# Side-chain swaps in an antibody against a Pseudomonas DUF1311 protein

The site on this Pseudomonas DUF1311 domain-containing protein posed a mixed chemical problem. Its largely helical surface carried carboxylates, which need polar partners when buried, alongside glutamines and nonpolar patches. An antibody Fv had to accommodate them all.

Target sequence: MMALSGFTNERIPIVYRKASLILCLSCLPFLSQAADYDIKKYCAKVSESVGGSAQIELGCRDLEADAKAEIPAKNASPKILKYCDQVAKSVGGSYQILGGCIDQELEAQAQLDK

Starting Fv: VH: EVQLVQSGAEVKKPGASVKVSCKASGYTFTRYRMYWVRQAPGQGLEWIGEIHIRRLKTNFNEKFKSRATLTVDTSTSTAYLELSSLRSEDTAVYYCARWTSEDYWGQGTLVTVSS VL: DIQMTQSPSSLSASVGDRVTITCKASQNIIFQLAWFQQKPGKAPKGLIYSAVFRDSGVPSRFSGSGSGTDFTLTISSLQPEDFATYYCQQRFLIPYTFGQGTKVEIK

Computed backbone of the complex, before any changes:
């Protein structure tokens, strides 16, 4: 179950779909980087949302950095990464949320494969 | 499998120090922070502090900062909590835990402080 | 320090019941809350992290919800092995404080 914030990102699909369909893929560089969140900016916003605190901002950066470092070892499929990227962006781009979403999706996929 | 194995029970007198060890296995020791929690008999859980092992950066509950020391030995994958100037209210089970999206805990170390 | 208040302090329930435990933070902690299970004589075991994500191997009857200041752990169908004390912990501001615990007893 995933119901962290209840927000959905509704803007993505149409422009992406058209660009991927038409054309000379050899003419466009493919960027495969799925998640590139700005930890400093995210954690500054987190700190501001609670009235400002240097300790909260630093702690947030540490937690986000730890979560970011764990992402590659999860070996998430591109499908899971795409879905969980949308979830993480719904809270402002958090690696903690990205990592938790990936873990839940991997567990659910393992159940479906039984 | 991830394991955290702690040193055995200790009996101390007031004013002494204790050093609890926590040996990690089954994962890359330096990738995760280690934190320490204690539980007095019949009581809840109290966070003591943490160490970011690669950076050797520590953060403490201010209550313990003057008496607690967190160290690691990366060659043996072992974390240590040292608590000095012990008092009877420091009697508790002391746990190490690995901080991640999944927490793993040591089995606990009972430290008894009595005159 | 951020205070974490759990309700109820204890409860008794039957196998198969839906159980809810709440945890209230004294200030906004966004989603940075974990839930733990502790059985007598044992170390705590992680159940939920970041308010909503189950730790590996945790049965699907356990779920977490909430954000901000109000959080809930739900056991959808209580089992005999769920007899334990449950703790929430905020992971937002040091010291990372725990709730006082909720003891769940099976009738």
């Amino acid at each position: 179950m995933m119901a962290l914030s209840g927000f959905t990102n509704e803007r993505i699909p149409i422009v992406y779909r058209k660009a991927s369909l038409i054309l000379c893929l050899s003419c466009l560089p493919f960027l495969s980087q799925a998640a590139d969140y700005d930890i400093k900016k995210y954690c500054a916003k987190v700190s501001e949302s609670v009235g400002g605190s240097a300790q909260i901002e630093l702690g947030c950066r540490d937690l986000e950095a730890d979560a970011k470092a764990e992402i590659p070892a999860k070996n998430a499929s591109p499908k899971i990464l795409k879905y969980c990227d949308q979830v993480a962006k719904s809270v402002g781009g958090s690696y903690q949320i990205l990592g938790g979403c990936i873990d839940q999706e991997l567990e659910a996929q393992a159940q479906l494969d039984k | 499998e991830v394991q955290l194995v702690q040193s055995g029970a200790e009996v101390k007198k007031p004013g002494a120090s204790v050093k609890v060890s926590c040996k990690a296995s089954g994962y890359t020791f330096t990738r995760y922070r280690m934190y320490w929690v204690r539980q007095a008999p019949g009581q809840g859980l109290e966070w003591i502090g943490e160490i970011h092992i690669r950076r050797l950066k520590t953060n403490f509950n201010e209550k313990f900062k003057s008496r607690a020391t967190l160290t690691v030995d990366t060659s043996t994958s072992t974390a240590y909590l040292e608590l000095s100037s012990l008092r009877s209210e420091d009697t508790a089970v002391y746990y190490c835990a690995r901080w991640t999206s999944e927490d793993y805990w040591g089995q606990g170390t009972l430290v008894t402080v009595s005159s | 320090d951020i205070q974490m208040t759990q309700s109820p302090s204890s409860l008794s329930a039957s196998v198969g019941d839906r159980v809810t435990i709440t945890c209230k933070a004294s200030q906004n902690i966004i989603f940075q809350l974990a839930w733990f299970q502790q059985k007598p004589g044992k170390a705590p075991k992680g159940l939920i992290y970041s308010a909503v994500f189950r730790d590996s191997g945790v049965p699907s009857r356990f779920s977490g919800s909430g954000s901000g200041t109000d959080f809930t752990l739900t056991i959808s169908s209580l089992q005999p092995e769920d007899f334990a004390t449950y703790y929430c912990q905020q992971r937002f501001l040091i010291p990372y404080t725990f709730g006082q615990g909720t003891k769940v007893e099976i009738k």

Every structure and binding effect described here was predicted by computation, not measured. Residues are numbered sequentially along each chain, without an antibody numbering scheme. Binder residues are marked VH or VL, and unmarked residues belong to the target. Each variant was compared with the parent sequence, the best design up to that point.

## 1. VH p.Thr100Ser

VH Thr100 hydrogen-bonded to Glu70. The swap was predicted to be harmless but no improvement, so the parent stayed. Serine kept a hydroxyl yet made no steady contact, suggesting that this bond contributed little.

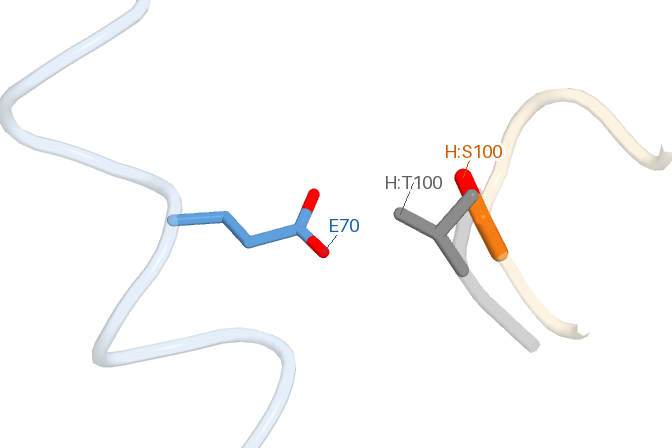
VH p.Thr100Ser near Glu70, with the old side chain gray, the new one orange and target residues blue. Here and below, any dashes link polar atoms that lie close in one sampled model; the description keeps to bonds found in a majority of the models.

## 2. VL p.Phe53Ile + p.Phe92Ile + p.Ile94Asp

VL Phe53 lay against Ile97, Gly100, Cys101 and Gln104, and VL Phe92 against Val46, Val50 and Ile56. VL Ile94 made a backbone hydrogen bond to Gln55. The variant came out far behind in the prediction and was dropped. No reliable binding geometry emerged. Losing both rings plausibly weakened the nonpolar packing, though no swap could be blamed individually.

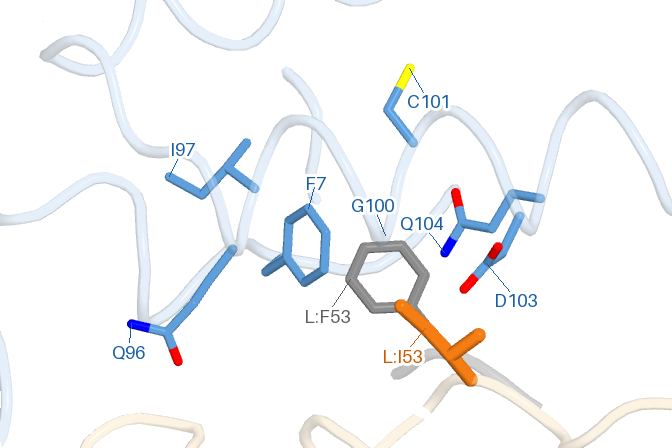
VL p.Phe53Ile with Ile97, Gly100, Cys101 and Gln104.

## 3. VH p.Tyr32His + VL p.Phe31Val + p.Phe53Gln

VH Tyr32 grazed Glu70, VL Phe31 rested on Gln96 and Ile97, and VL Phe53 covered the patch around Gly100. Together the swaps were computed to be strongly unfavorable and were discarded. The complex could not be modelled with confidence, perhaps because both rings flanking Ile97 were gone.

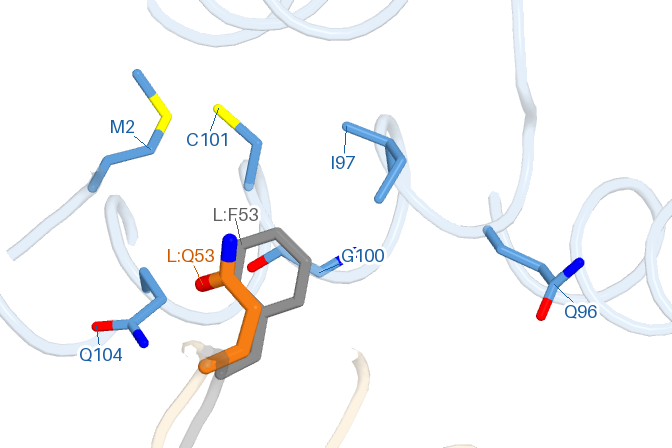
VL p.Phe53Gln, overlaid on the parent's pose, with Ile97, Gly100, Cys101 and Gln104.

## 4. VL p.Leu93Ile

VL Leu93 touched Gln55 and Ile56. Its isomer gave a poorer predicted binder and was not kept. Isoleucine retained only Ile56, so branching nearer the backbone may have cost a useful contact with Gln55.

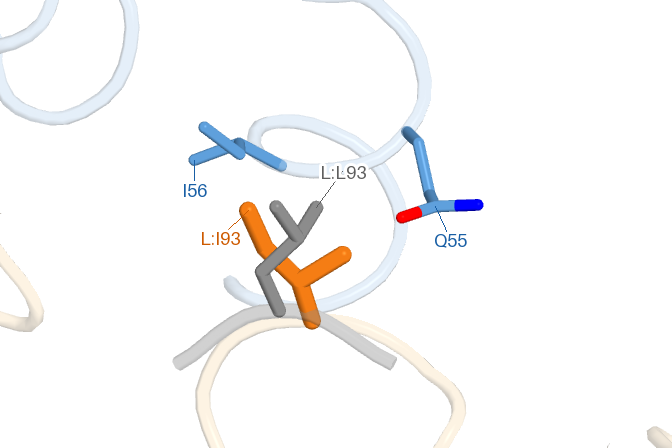
VL p.Leu93Ile beside Gln55 and Ile56.

## 5. VL p.Ile30Val + p.Phe92Leu + p.Leu93Val

VL Ile30 met Val46, VL Phe92 spanned Val46, Val50 and Ile56, and VL Leu93 met Gln55 and Ile56. The combination was predicted to be harmful, and the parent stood. VL Val93 kept both partners, but VL Val30 only brushed Val46 and Val50, and VL Leu92 reached just Ile56. Thinner coverage of the target's valines was the likely cost.

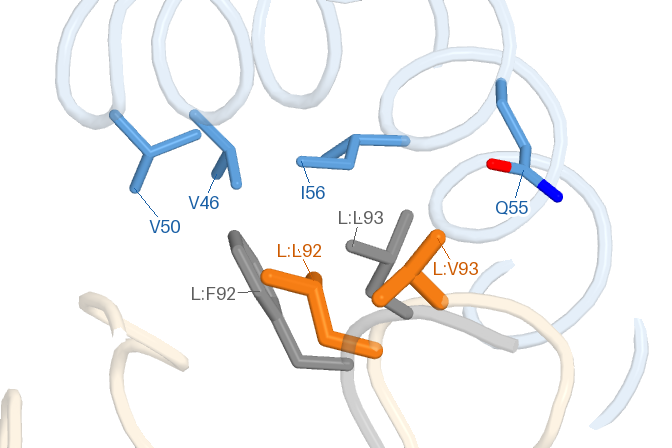
VL p.Phe92Leu + p.Leu93Val with Val46, Val50, Gln55 and Ile56.

## 6. VH p.His52Arg + VL p.Ile30Gly + p.Ile94Tyr

VH His52 leaned on Asp62, VL Ile30 on Val46, and VL Ile94 bonded to Gln55 through the backbone. The variant came out level in the prediction and was not adopted. VH Arg52 stayed against Asp62 and added a salt bridge to Asp66. VL Tyr94 kept the backbone bond and added packing against Gln55, while VL Gly30 lost contact. Gains and losses may have cancelled.

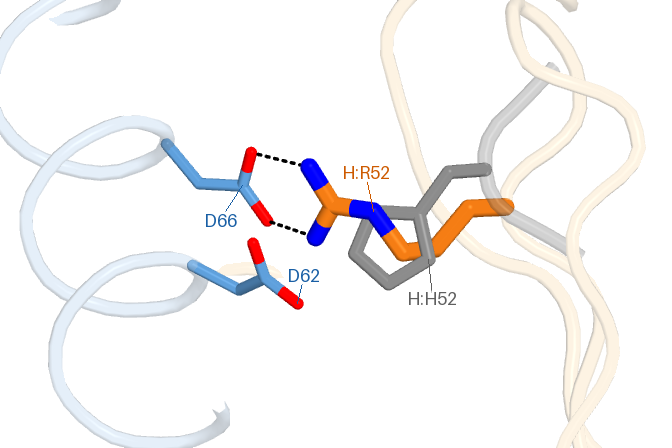
VH p.His52Arg with Asp62 and Asp66.

## 7. VH p.Tyr32Val

VH Tyr32 made only glancing contact with Glu70. Valine was computed to be neutral, leaving the parent unchanged. It had no lasting target contact, so the ring apparently offered little in this parent.

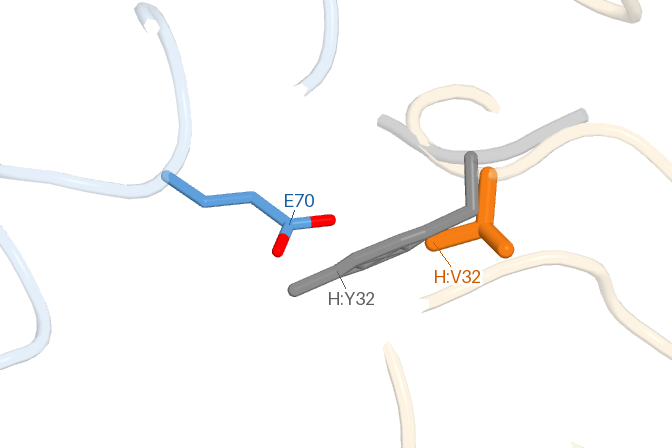
VH p.Tyr32Val near Glu70.

## 8. VL p.Arg54Asn

VL Arg54 had no stable partner on the target. The swap proved neither helpful nor harmful in the prediction and was set aside. Asparagine likewise made no steady contact. The hydrogen bond from VL Gln32 to Gln96 disappeared, for no evident reason.

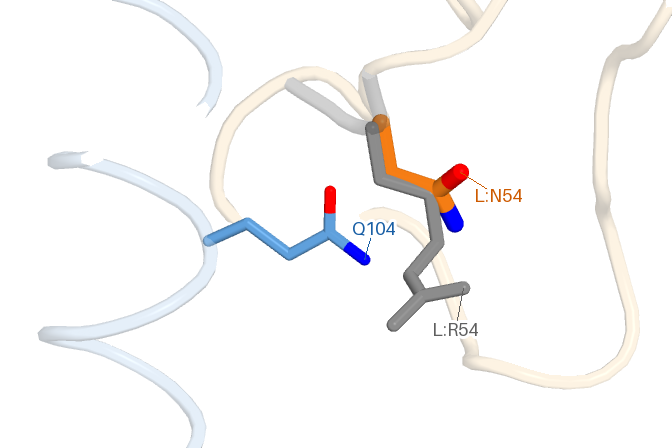
VL p.Arg54Asn near Gln104.

## 9. VH p.Arg33Trp + p.Ser101Thr + VL p.Phe53Leu

VH Arg33 formed a salt bridge with Asp66, VH Ser101 skimmed Lys74 and Asp103, and VL Phe53 sat over Gly100 and its neighbors. This was a much poorer predicted binder and went no further. Its placement on the target was uncertain. Losing the charge pair, the flat ring or both could have been responsible.

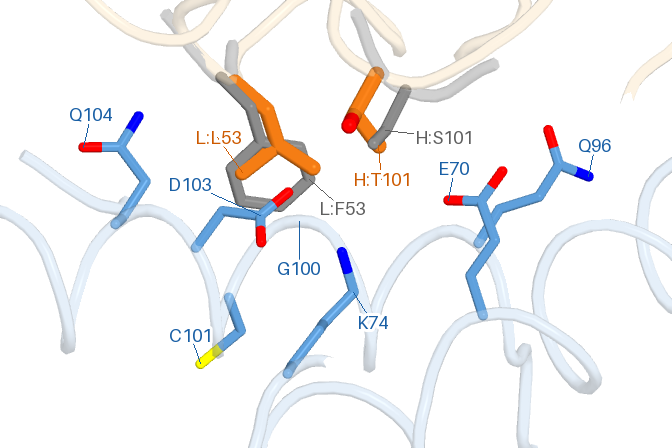
VL p.Phe53Leu and VH p.Ser101Thr, overlaid on the parent's pose, with Lys74, Gly100, Asp103 and Gln104.

## 10. VL p.Val52Tyr

VL Val52 lightly touched Gln104. Tyrosine came out about even in the prediction, and the parent was retained. The ring settled against Ile97, which VL Phe31 and VL Phe53 already contacted, so the extra packing may have been redundant.

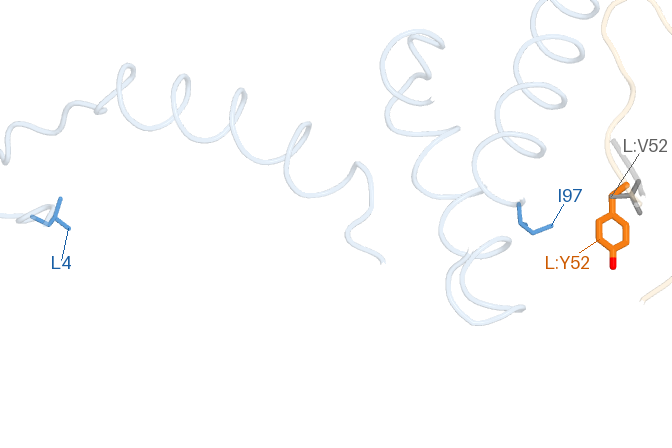
VL p.Val52Tyr with Leu4 and Ile97.

## 11. VL p.Phe53His

VL Phe53 contacted Ile97, Gly100, Cys101 and Gln104. Histidine was predicted to be severely harmful and was rejected. This swap alone left no dependable pose. Glycine leaves a shallow hollow on a helix, which probably suited a broad, nonpolar ring better than the smaller, polar imidazole or the nonaromatic replacements tried earlier.

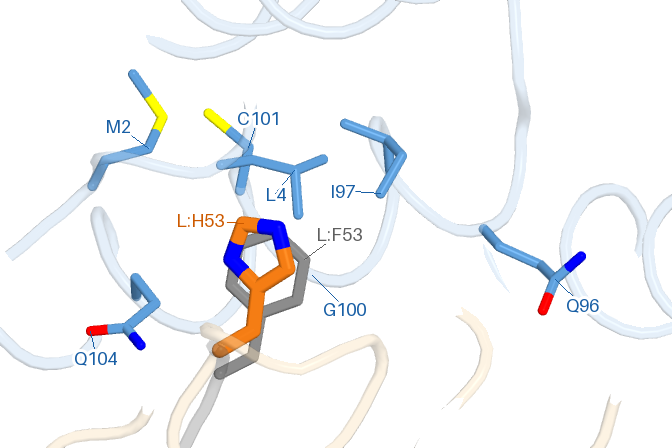
VL p.Phe53His, overlaid on the parent's pose, with Ile97, Gly100, Cys101 and Gln104.

## 12. VH p.Ser101Gly

VH Ser101 was in marginal contact with Lys74 and Asp103. Glycine came out ahead in the prediction, and this variant became the parent sequence. It made no steady contact, so contacts did not explain the gain. Less crowding or a freer CDR-H3 backbone may have helped.

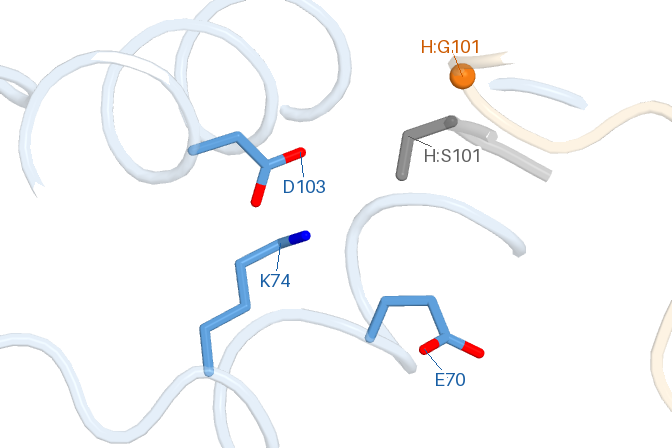
VH p.Ser101Gly near Glu70, Lys74 and Asp103.

## 13. VL p.Phe92Trp

VL Phe92 nestled among Val46, Val50 and Ile56. The larger ring was computed to be highly unfavorable and was not kept. Tryptophan held Val46 and Ile56 but lost Val50, as leucine had. The patch seemed to need phenylalanine's particular shape as well as hydrophobicity.

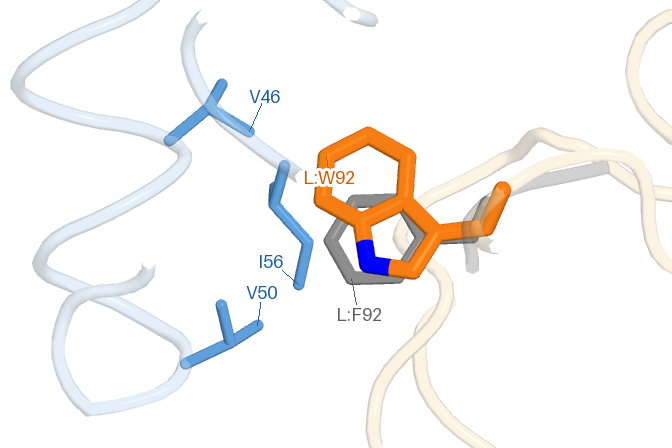
VL p.Phe92Trp among Val46, Val50 and Ile56.

## 14. VH p.His52Arg + p.Thr100Asn + VL p.Leu93Asp

VH His52 rested on Asp62, VH Thr100 had no steady contact in this parent, and VL Leu93 touched Gln55 and Ile56. The variant was a better predicted binder and became the parent sequence.

VH Arg52 lay along Asp62 and formed salt bridges with it and Asp66. VH Asn100 packed against Asp66 and hydrogen-bonded to its backbone. VL Asp93 hydrogen-bonded to Gln55 while still touching Ile56. Better polar pairing probably drove the gain, but no swap was tested alone.

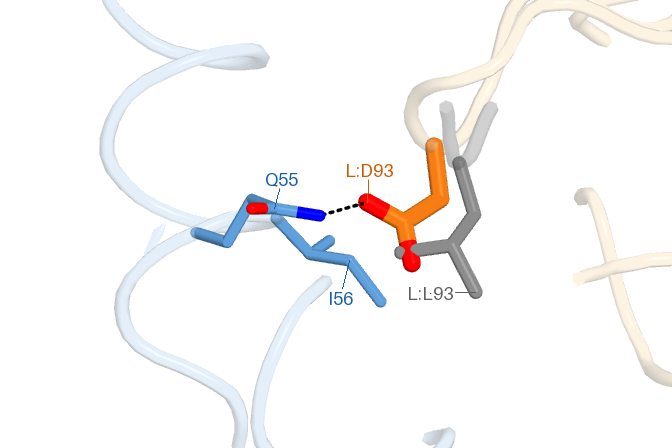
VL p.Leu93Asp beside Gln55 and Ile56.

## 15. VH p.Tyr32Gly + VL p.Gln32Met + p.Ser50Arg

VH Tyr32 now hydrogen-bonded to Glu70, VL Gln32 did the same to Gln96, and VL Ser50 grazed Ile97. These swaps came out far behind in the prediction, so the parent remained.

VH Gly32 lost contact. VL Met32 and VL Arg50 both pressed against Gln96, the arginine also bonding to its backbone. Elsewhere, Asp66 lost its salt bridge with VH Arg33 and its contacts with VH Asn100. The new contacts apparently could not offset this wider disruption.

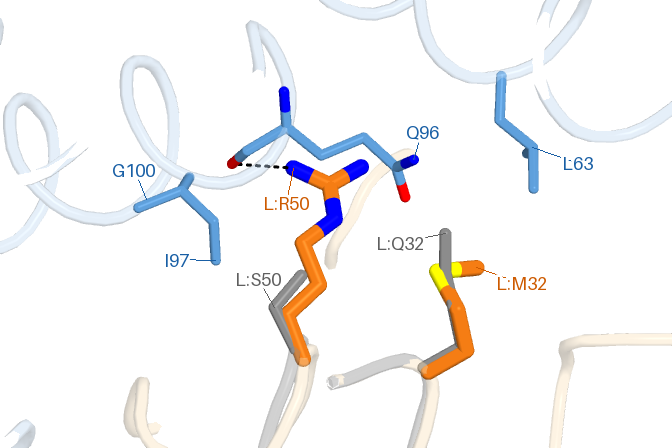
VL p.Ser50Arg + p.Gln32Met with Gln96, Ile97 and Gly100.

## 16. VL p.Phe31Gly + p.Phe53Asp + p.Asp93Ser

VL Phe31 covered Ser94, Gln96 and Ile97, and VL Phe53 the Gly100 patch. VL Asp93 bonded to Gln55 and touched Ile56. The result was a far poorer predicted binder and was abandoned. No trustworthy complex was obtained. Stripping both rings and placing a charge at a largely nonpolar patch probably contributed.

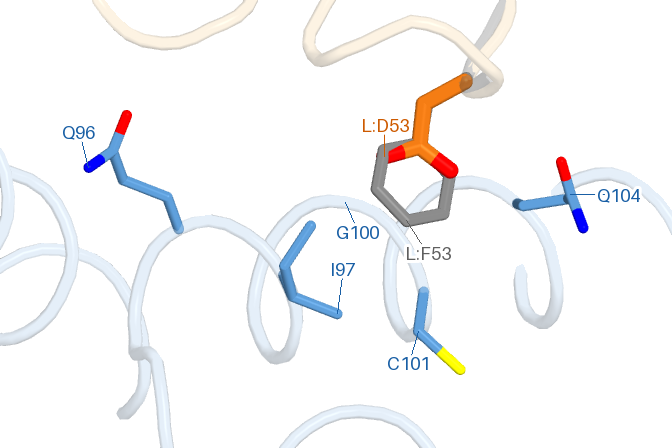
VL p.Phe53Asp, overlaid on the parent's pose, with Ile97, Gly100, Cys101 and Gln104.

## What the predictions favored

The best design was variant 14, carrying VH p.His52Arg + p.Thr100Asn + p.Ser101Gly + VL p.Leu93Asp. It came out far ahead of the start in the prediction, with a confidently modelled interface.

Final Fv: VH: EVQLVQSGAEVKKPGASVKVSCKASGYTFTRYRMYWVRQAPGQGLEWIGEIRIRRLKTNFNEKFKSRATLTVDTSTSTAYLELSSLRSEDTAVYYCARWNGEDYWGQGTLVTVSS VL: DIQMTQSPSSLSASVGDRVTITCKASQNIIFQLAWFQQKPGKAPKGLIYSAVFRDSGVPSRFSGSGSGTDFTLTISSLQPEDFATYYCQQRFDIPYTFGQGTKVEIK

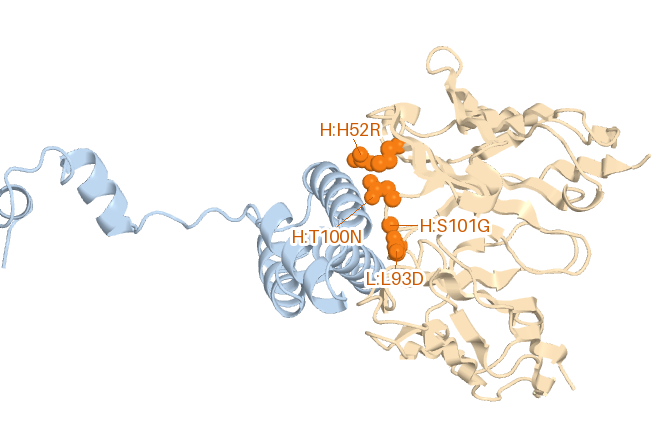
The final complex, with the target pale blue, the binder pale orange and the changed side chains as orange spheres.

The predictions favored positive charge facing the acidic helix. In the final model, VH Arg52 and VH Lys57 paired with Asp62; VH Arg33, VH Arg52 and VH Arg54 with Asp66; and VH Arg31 with Glu70. VH Trp99 covered Leu63, and glycine was preferred to serine at VH 101.

Hydrogen bonds joined VH Asn100 to the Asp66 backbone, VH Tyr32 to Glu70, VL Asp93 and the VL Ile94 backbone to Gln55, VL Gln32 to Gln96, and VL Tyr49 to Asp103. Few of these were tested individually.

The clearest preferences were for phenylalanine at VL 53, over Ile97, Gly100 and Cys101, and at VL 92, among Val46, Val50 and Ile56. VL Phe31 also looked worth keeping, although it was only replaced alongside VL Phe53. The predictions argued against smaller or polar residues at VL 53, a bulkier ring or aliphatic substitute at VL 92, and swaps that cost contact with Gln55 or Asp66.